# Design review: a minibinder against a bacterial acyl-CoA thioesterase

The target was an acyl-CoA thioesterase from unclassified Gammaproteobacteria.

Target sequence: MPDSSPKTVLETEFPVRYAETDAMGVVHHANYLVYFEEGRSQYMRDLGSNYAEVEASGYQLPVTEAQLRYVGSRCYGDKIRVRTWVEENLSRRVTFRYEVVDPDSGNVLVTGYTRHVWTDTAGRVTRVPDSWKRIIG

Starting binder sequence: QYIDFHVRRGFYKDKKGRPMIRISYKEFGEDGELLDEDEEEVLVDPSKTLYDYLKDFLKRSEERKRARQ

Backbone model:
């Protein structure tokens, strides 16, 4: 049974820039990982100093896996909205989920996730810090 | 119809125990039929991001597809 705890969804919106596109003006498929990263970075910034303190305590959250599903595309000059949330918050692992949508139509264009593991500064897998649990719930 | 990409690191090792990253795609048609797929495993390079791996994979996959035609 899924956990029914509330989930916070962060939305951020920006135009597609020329550098993100191929010669036809279409967003390069790999660049959607950069859009995911932007959404995740803003999600983490919105958590504020609490996450900065987690990192300062010697924890890192490197990415170990990404999955993307493309059902539509965007072009240079189009707007996109990236929706980001935590899907799983486990003892050693965090999963972020993403949707890239057309803000005008609401159509979902790309979905996916990134998976992250907690490590110390030496790259060894650790348990989730207690301070992270307090931030995410 | 849709295209799925999957990039995963840290759980695969080569014959010498060196960590590998696996990249794959599958393309599906409107009826859910598999239209195309490709995959590769490469050594983890600490200077690369998942974006770099996916970008390089897509380029190599397209080259392999053209070579088969």

All structures and outcomes described here were predicted by a model, and none was verified by experiment.

## L50→M

The mutant with L50→M, in the binder's first helix, outperformed the starting design in silico. Leucine had rested against the target's V63 and A66, whereas methionine kept V63 and exchanged A66 for T64 and E65. Its flexible, unbranched side chain may have followed this stretch of target strand more easily while staying hydrophobic. This mutant became the parent sequence.

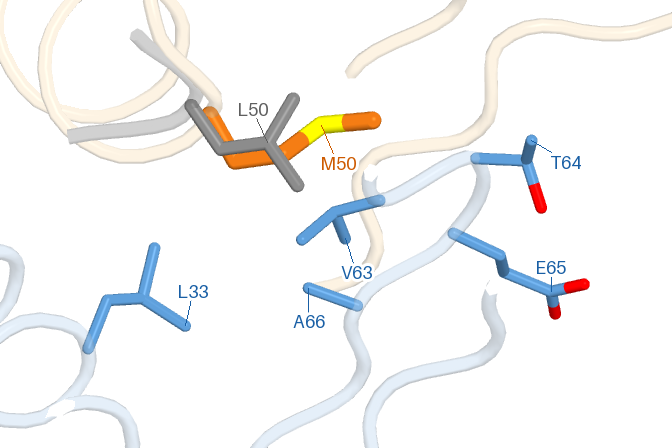
L50→M, with the old side chain in gray, the new one in orange, and target residues L33 and V63 to A66 in blue. In every panel, a dashed line is a polar contact in that particular model; some don't hold up in repeat predictions, and the text doesn't count them.

## I3→Y and D4→K

Combining I3→Y in the binder's opening loop with D4→K in its first strand gave a far lower predicted affinity than the parent sequence. I3 had held the target's Y70 through packing and a backbone hydrogen bond, and D4 had formed a salt bridge with the target's R69. The mutant could not be placed reliably. Lysine would be expected to repel R69, but this pair alone did not separate the two changes.

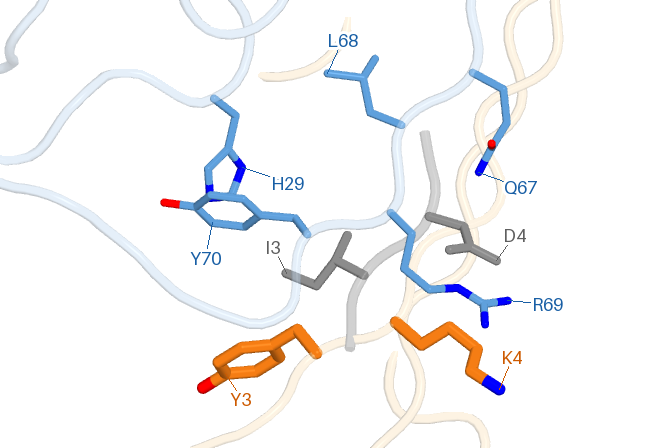
I3→Y and D4→K laid onto the parent sequence's pose, near target residues H29, R69 and Y70.

## F5→E

With F5→E in its first strand, the binder ranked worse than the parent sequence. The phenylalanine had lain against the target's H29 and Y70, with its backbone hydrogen-bonded to L68. Glutamate made no lasting contact, and the binder adopted another pose. A carboxylate was probably a poor substitute for a ring beside two aromatic side chains.

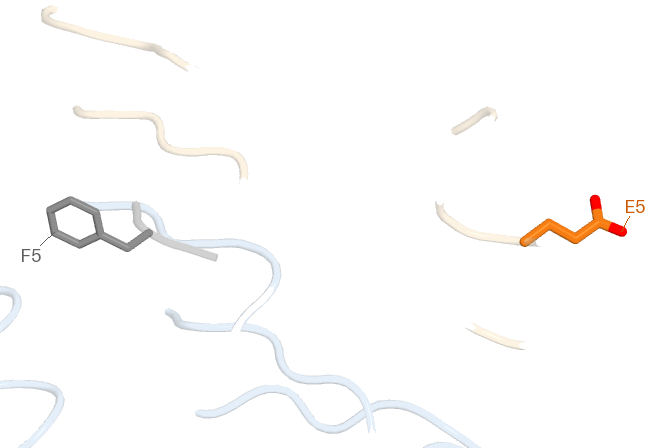
F5→E with the old binder laid onto the new pose, where no target residue is near enough to draw.

## I3→L and D4→Q

The mutant carrying I3→L and D4→Q underperformed the parent sequence in silico by a wide margin. No dependable pose emerged, so the fate of the contacts with the target's Y70 and R69 could not be read. Leucine preserved hydrophobicity but moved the branch point, while glutamine removed the charge needed for the salt bridge. Either change could have contributed.

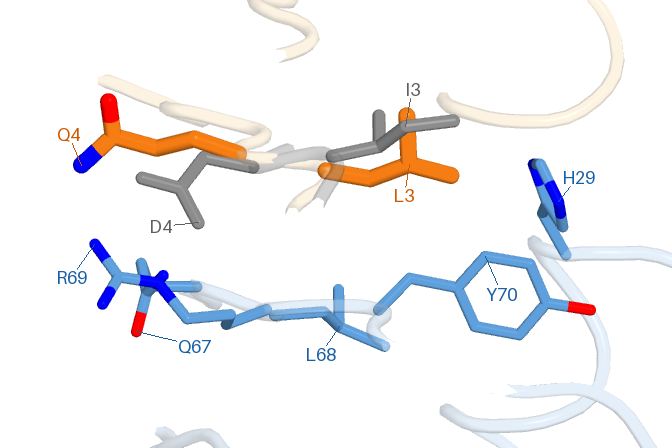
I3→L and D4→Q laid onto the parent sequence's pose, beside target residues H29 and Q67 to Y70.

## Y2→E

Predicted affinity was far lower after Y2→E in the binder's opening loop. In the parent sequence, tyrosine had leaned on the target's R69 and V71, but the mutant's position on the target was uncertain. Although glutamate could in principle pair with R69, the broad face of the ring seemed to matter more than a complementary charge.

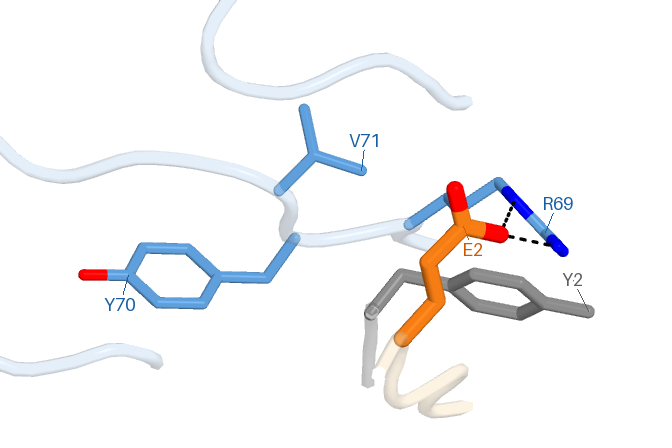
Y2→E beside target residues R69, Y70 and V71.

## I3→W and H6→M

Together, I3→W in the loop and H6→M in the first strand ranked worse than the parent sequence. Tryptophan retained both interactions with the target's Y70 and also reached H29. Methionine still lay against the target's E65 and Q67 but lacked histidine's hydrogen bond to E65. The cost may have come from that missing bond, the bulkier loop residue, or both.

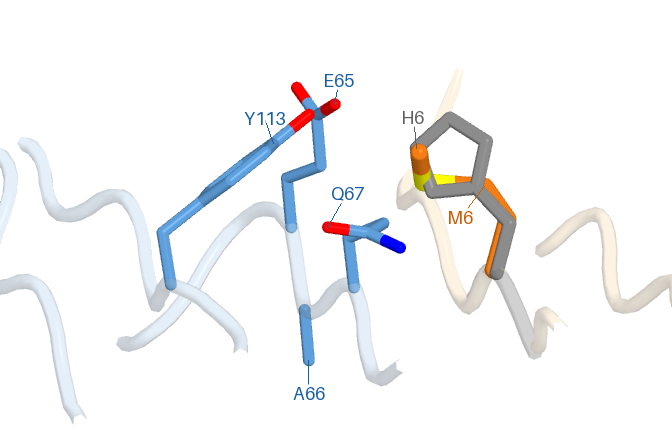
H6→M with target residues E65, A66, Q67 and Y113.

## M50→K

The helix change M50→K ranked far worse than the parent sequence. Methionine had fitted against the target's V63, T64 and E65, while the lysine mutant yielded no trustworthy pose. Lysine is similarly long and flexible, so the likely difficulty was partly burying a charge, even with the target's acidic E65 nearby.

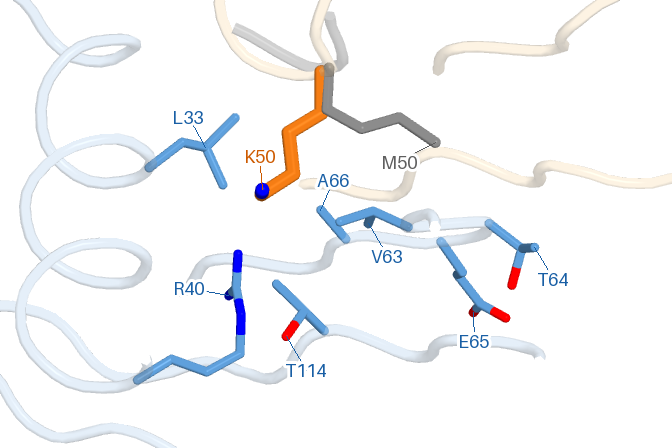
M50→K laid onto the parent sequence's pose, among target residues including L33, R40, V63, T64 and E65.

## H6→F and V7→I

Predicted affinity was essentially unchanged by H6→F and V7→I in the first strand. Phenylalanine stayed against the target's E65 and Q67 without histidine's hydrogen bond. Isoleucine kept valine's backbone bond to the target's A66 and added packing there. A loss and a gain may have cancelled, or neither mattered much. The parent sequence was retained.

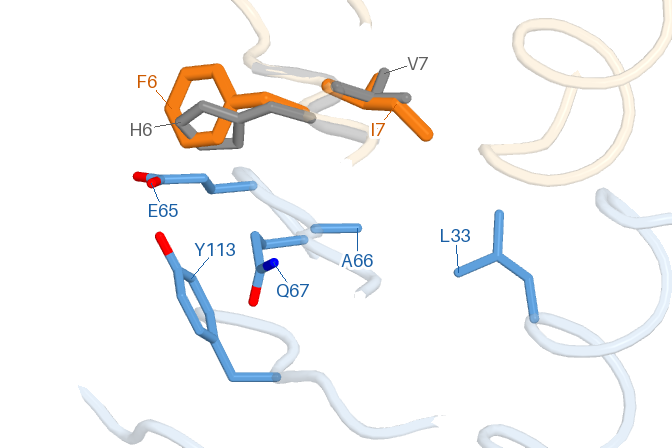
H6→F and V7→I near target residues E65, A66 and Q67.

## V7→M and R9→F

The first-strand pair V7→M and R9→F underperformed the parent sequence in silico. The backbone bonds to the target's A66 and T64 survived, and the new ring settled against its V63 and T64. Elsewhere, the binder's Y51 gained contact with the target's E37, and its L58 with A30. However, the binder's H6 and R8 both let go of the target's E65, which may have outweighed those additions.

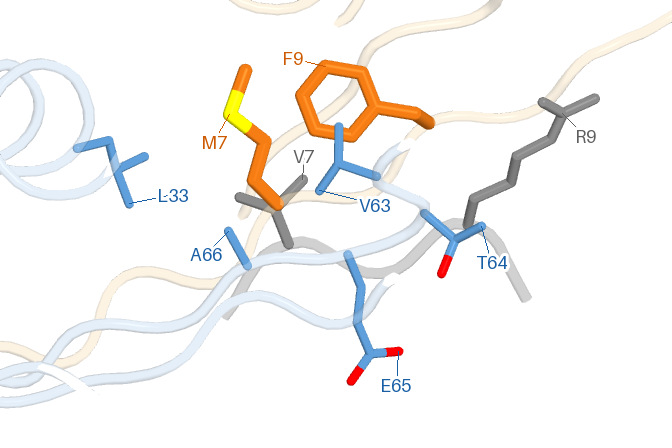
V7→M and R9→F with target residues L33 and V63 to A66.

## L54→I

L54→I, in the first helix, left predicted affinity far below that of the parent sequence. Both side chains met A30 and L33 on the target's helix, so the contacts did not explain the drop. Isoleucine branches closer to the backbone and favors helices less than leucine, which could have disturbed the local fit.

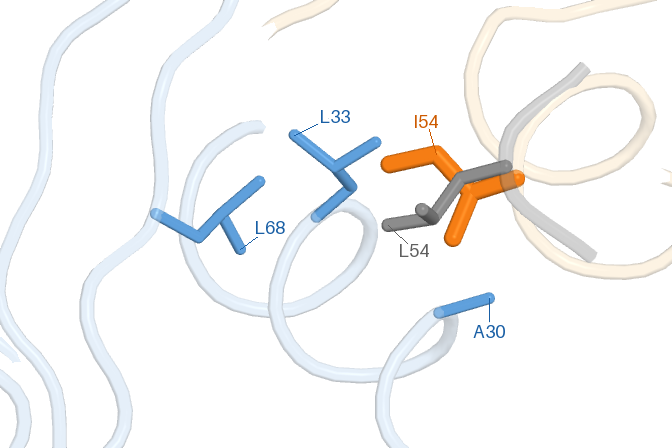
L54→I facing target residues A30, L33 and L68.

## L58→H

Further along the same helix, L58→H ranked worse than the parent sequence. Leucine had only grazed the target's H29 and A30, and histidine made similarly faint contact with H28 and H29. Such marginal contacts explained little, though leucine may have helped to stabilize the binder's own helix.

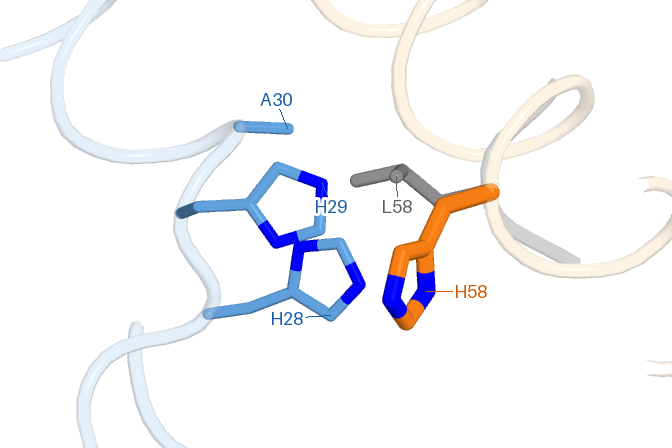
L58→H near target residues H28, H29 and A30.

## L58→N

The L58→N mutant underperformed the parent sequence in silico. Asparagine brushed the target's H29 and A30 just as leucine had, leaving no clear cause at the interface. Like histidine, it is more polar and a poorer helix former than leucine, consistent with a structural role for this position.

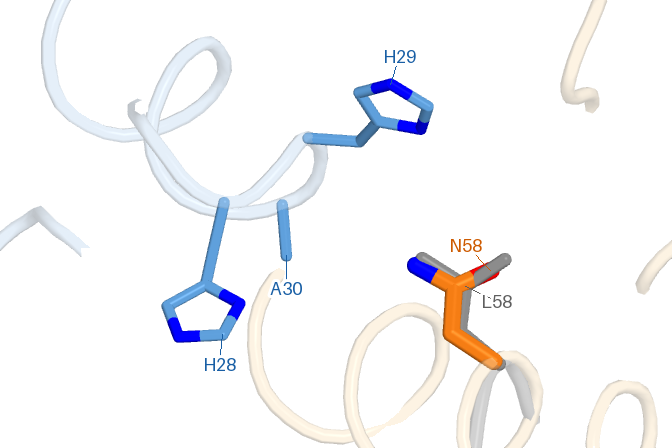
L58→N alongside target residues H28, H29 and A30.

## I3→Y

On its own, the loop change I3→Y lowered predicted affinity. Tyrosine preserved the packing and backbone bond with the target's Y70 and added contact with H29, as tryptophan had. A large ring apparently suited this spot less well despite its reach. The loss had been greater with D4→K included, suggesting that the charge reversal carried its own cost.

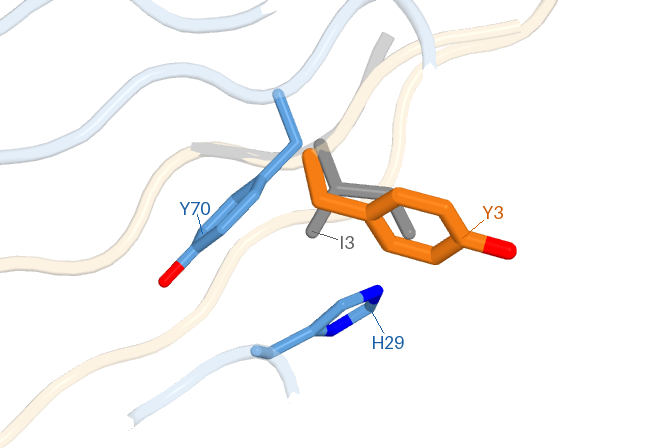
I3→Y with target residues H29 and Y70.

## Y2→L

With Y2→L in the opening loop, the mutant ranked far worse than the parent sequence. Leucine still met the target's R69 but no longer reached V71. Taken with the glutamate result, this suggested that the pose depended on tyrosine spanning both residues, and that hydrophobicity alone was insufficient.

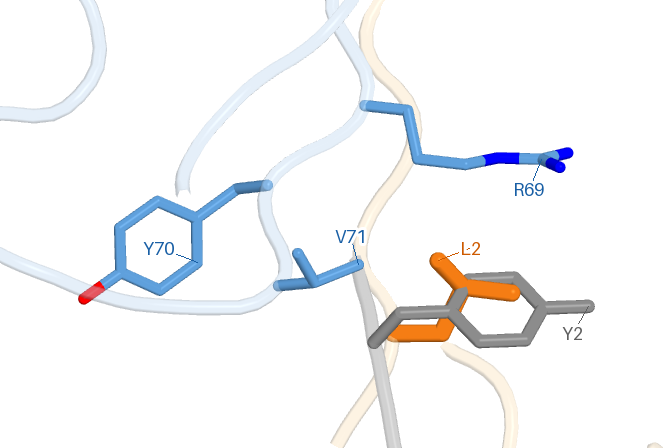
Y2→L next to target residues R69, Y70 and V71.

## R9→I and F11→I

The mutant with R9→I and F11→I, both in the first strand, far outperformed the parent sequence in silico. The pose shifted so that the strand pairing moved by two residues. F11 had made no consistent contact, but I11 lay against the target's T64 and took over the backbone bond that R9 had made there. I9 bonded to the target's A66 instead.

The rest of the strand followed, with the binder's V7 bonding to the target's L68 and its F5 to Y70. The binder's I3 gave up its backbone bond to Y70 and gained packing against the target's V71 and G72. Its Y2 and D4 stopped packing against the target's R69, although the D4 salt bridge remained.

Isoleucine favors strands and may have encouraged this register, but neither change was tested alone. Both were carried forward into the new parent sequence.

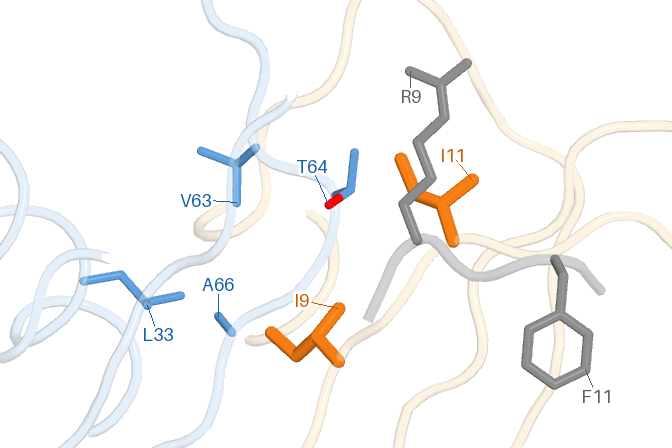
R9→I and F11→I with the old binder laid onto the new pose, beside target residues L33, V63, T64 and A66.

## F5→E and V42→I

Predicted affinity fell far below that of the new parent sequence with F5→E in the first strand and V42→I in the third. Glutamate hydrogen-bonded to the target's H29 and Y70 and still lay against Y70, but the packing with H29 was lost. The pose differed, with this residue's backbone bond moving from Y70 to L68. Binder position 42 had no persistent target contact before or after. The earlier F5→E result made glutamate the likelier cause, though V42→I could have affected the fold.

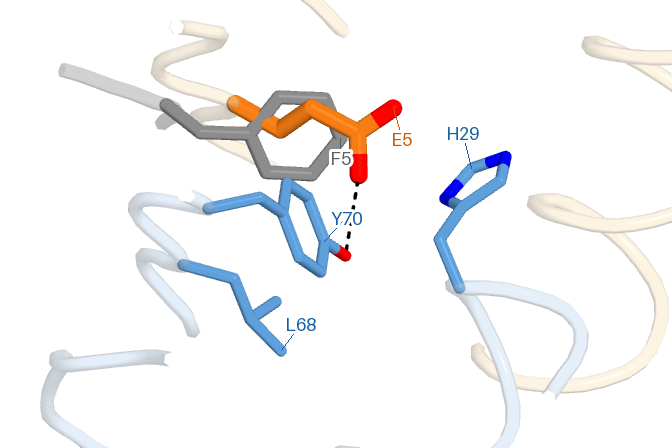
F5→E with the old binder laid onto the new pose, near target residues H29, L68 and Y70.

## The design with L50→M, R9→I and F11→I

The best design overall carried these three changes. It ranked far better than the starting design, and its interface was predicted with confidence.

Final binder sequence: QYIDFHVRIGIYKDKKGRPMIRISYKEFGEDGELLDEDEEEVLVDPSKTMYDYLKDFLKRSEERKRARQ

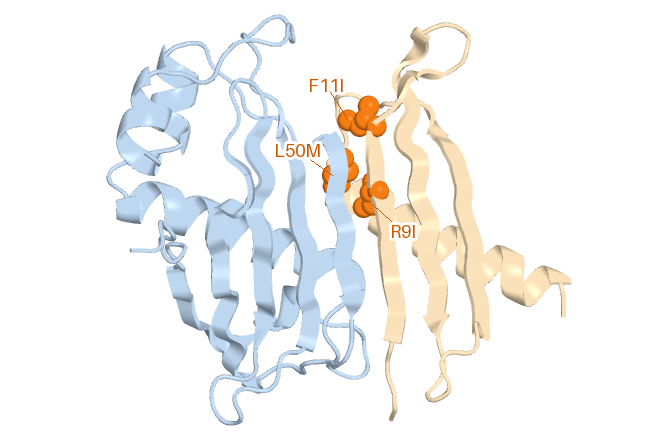
The whole final complex, with the target in pale blue, the binder in pale orange, and the side chains from L50→M, R9→I and F11→I as orange spheres.

The predictions favored a binder strand paired along the target's T64 to Y70, with binder positions 5, 7, 9 and 11 making backbone bonds to Y70, L68, A66 and T64, respectively. The preferred arrangement had β-branched hydrophobic residues at 7, 9 and 11, an aromatic ring at 5 against the target's H29 and Y70, and isoleucine at 3. The target's R69 was met by an acid at binder position 4 and a hydrogen-bonding histidine at 6.

On the binder's helix, the predictions favored methionine at 50 against the target's V63 and T64, leucine at 54 against A30 and L33, and leucine at the peripheral position 58. The binder's Y51 covered the target's A30, N31 and V34 but was never varied.

The binder changes to avoid, by these predictions, were glutamate at 5, lysine at 50, isoleucine at 54, polar residues at 58, large rings at 3 and probably loss of the acid at 4. Replacing Y2 was also costly, although that preference, like most of the others, was examined only before the strand shifted register.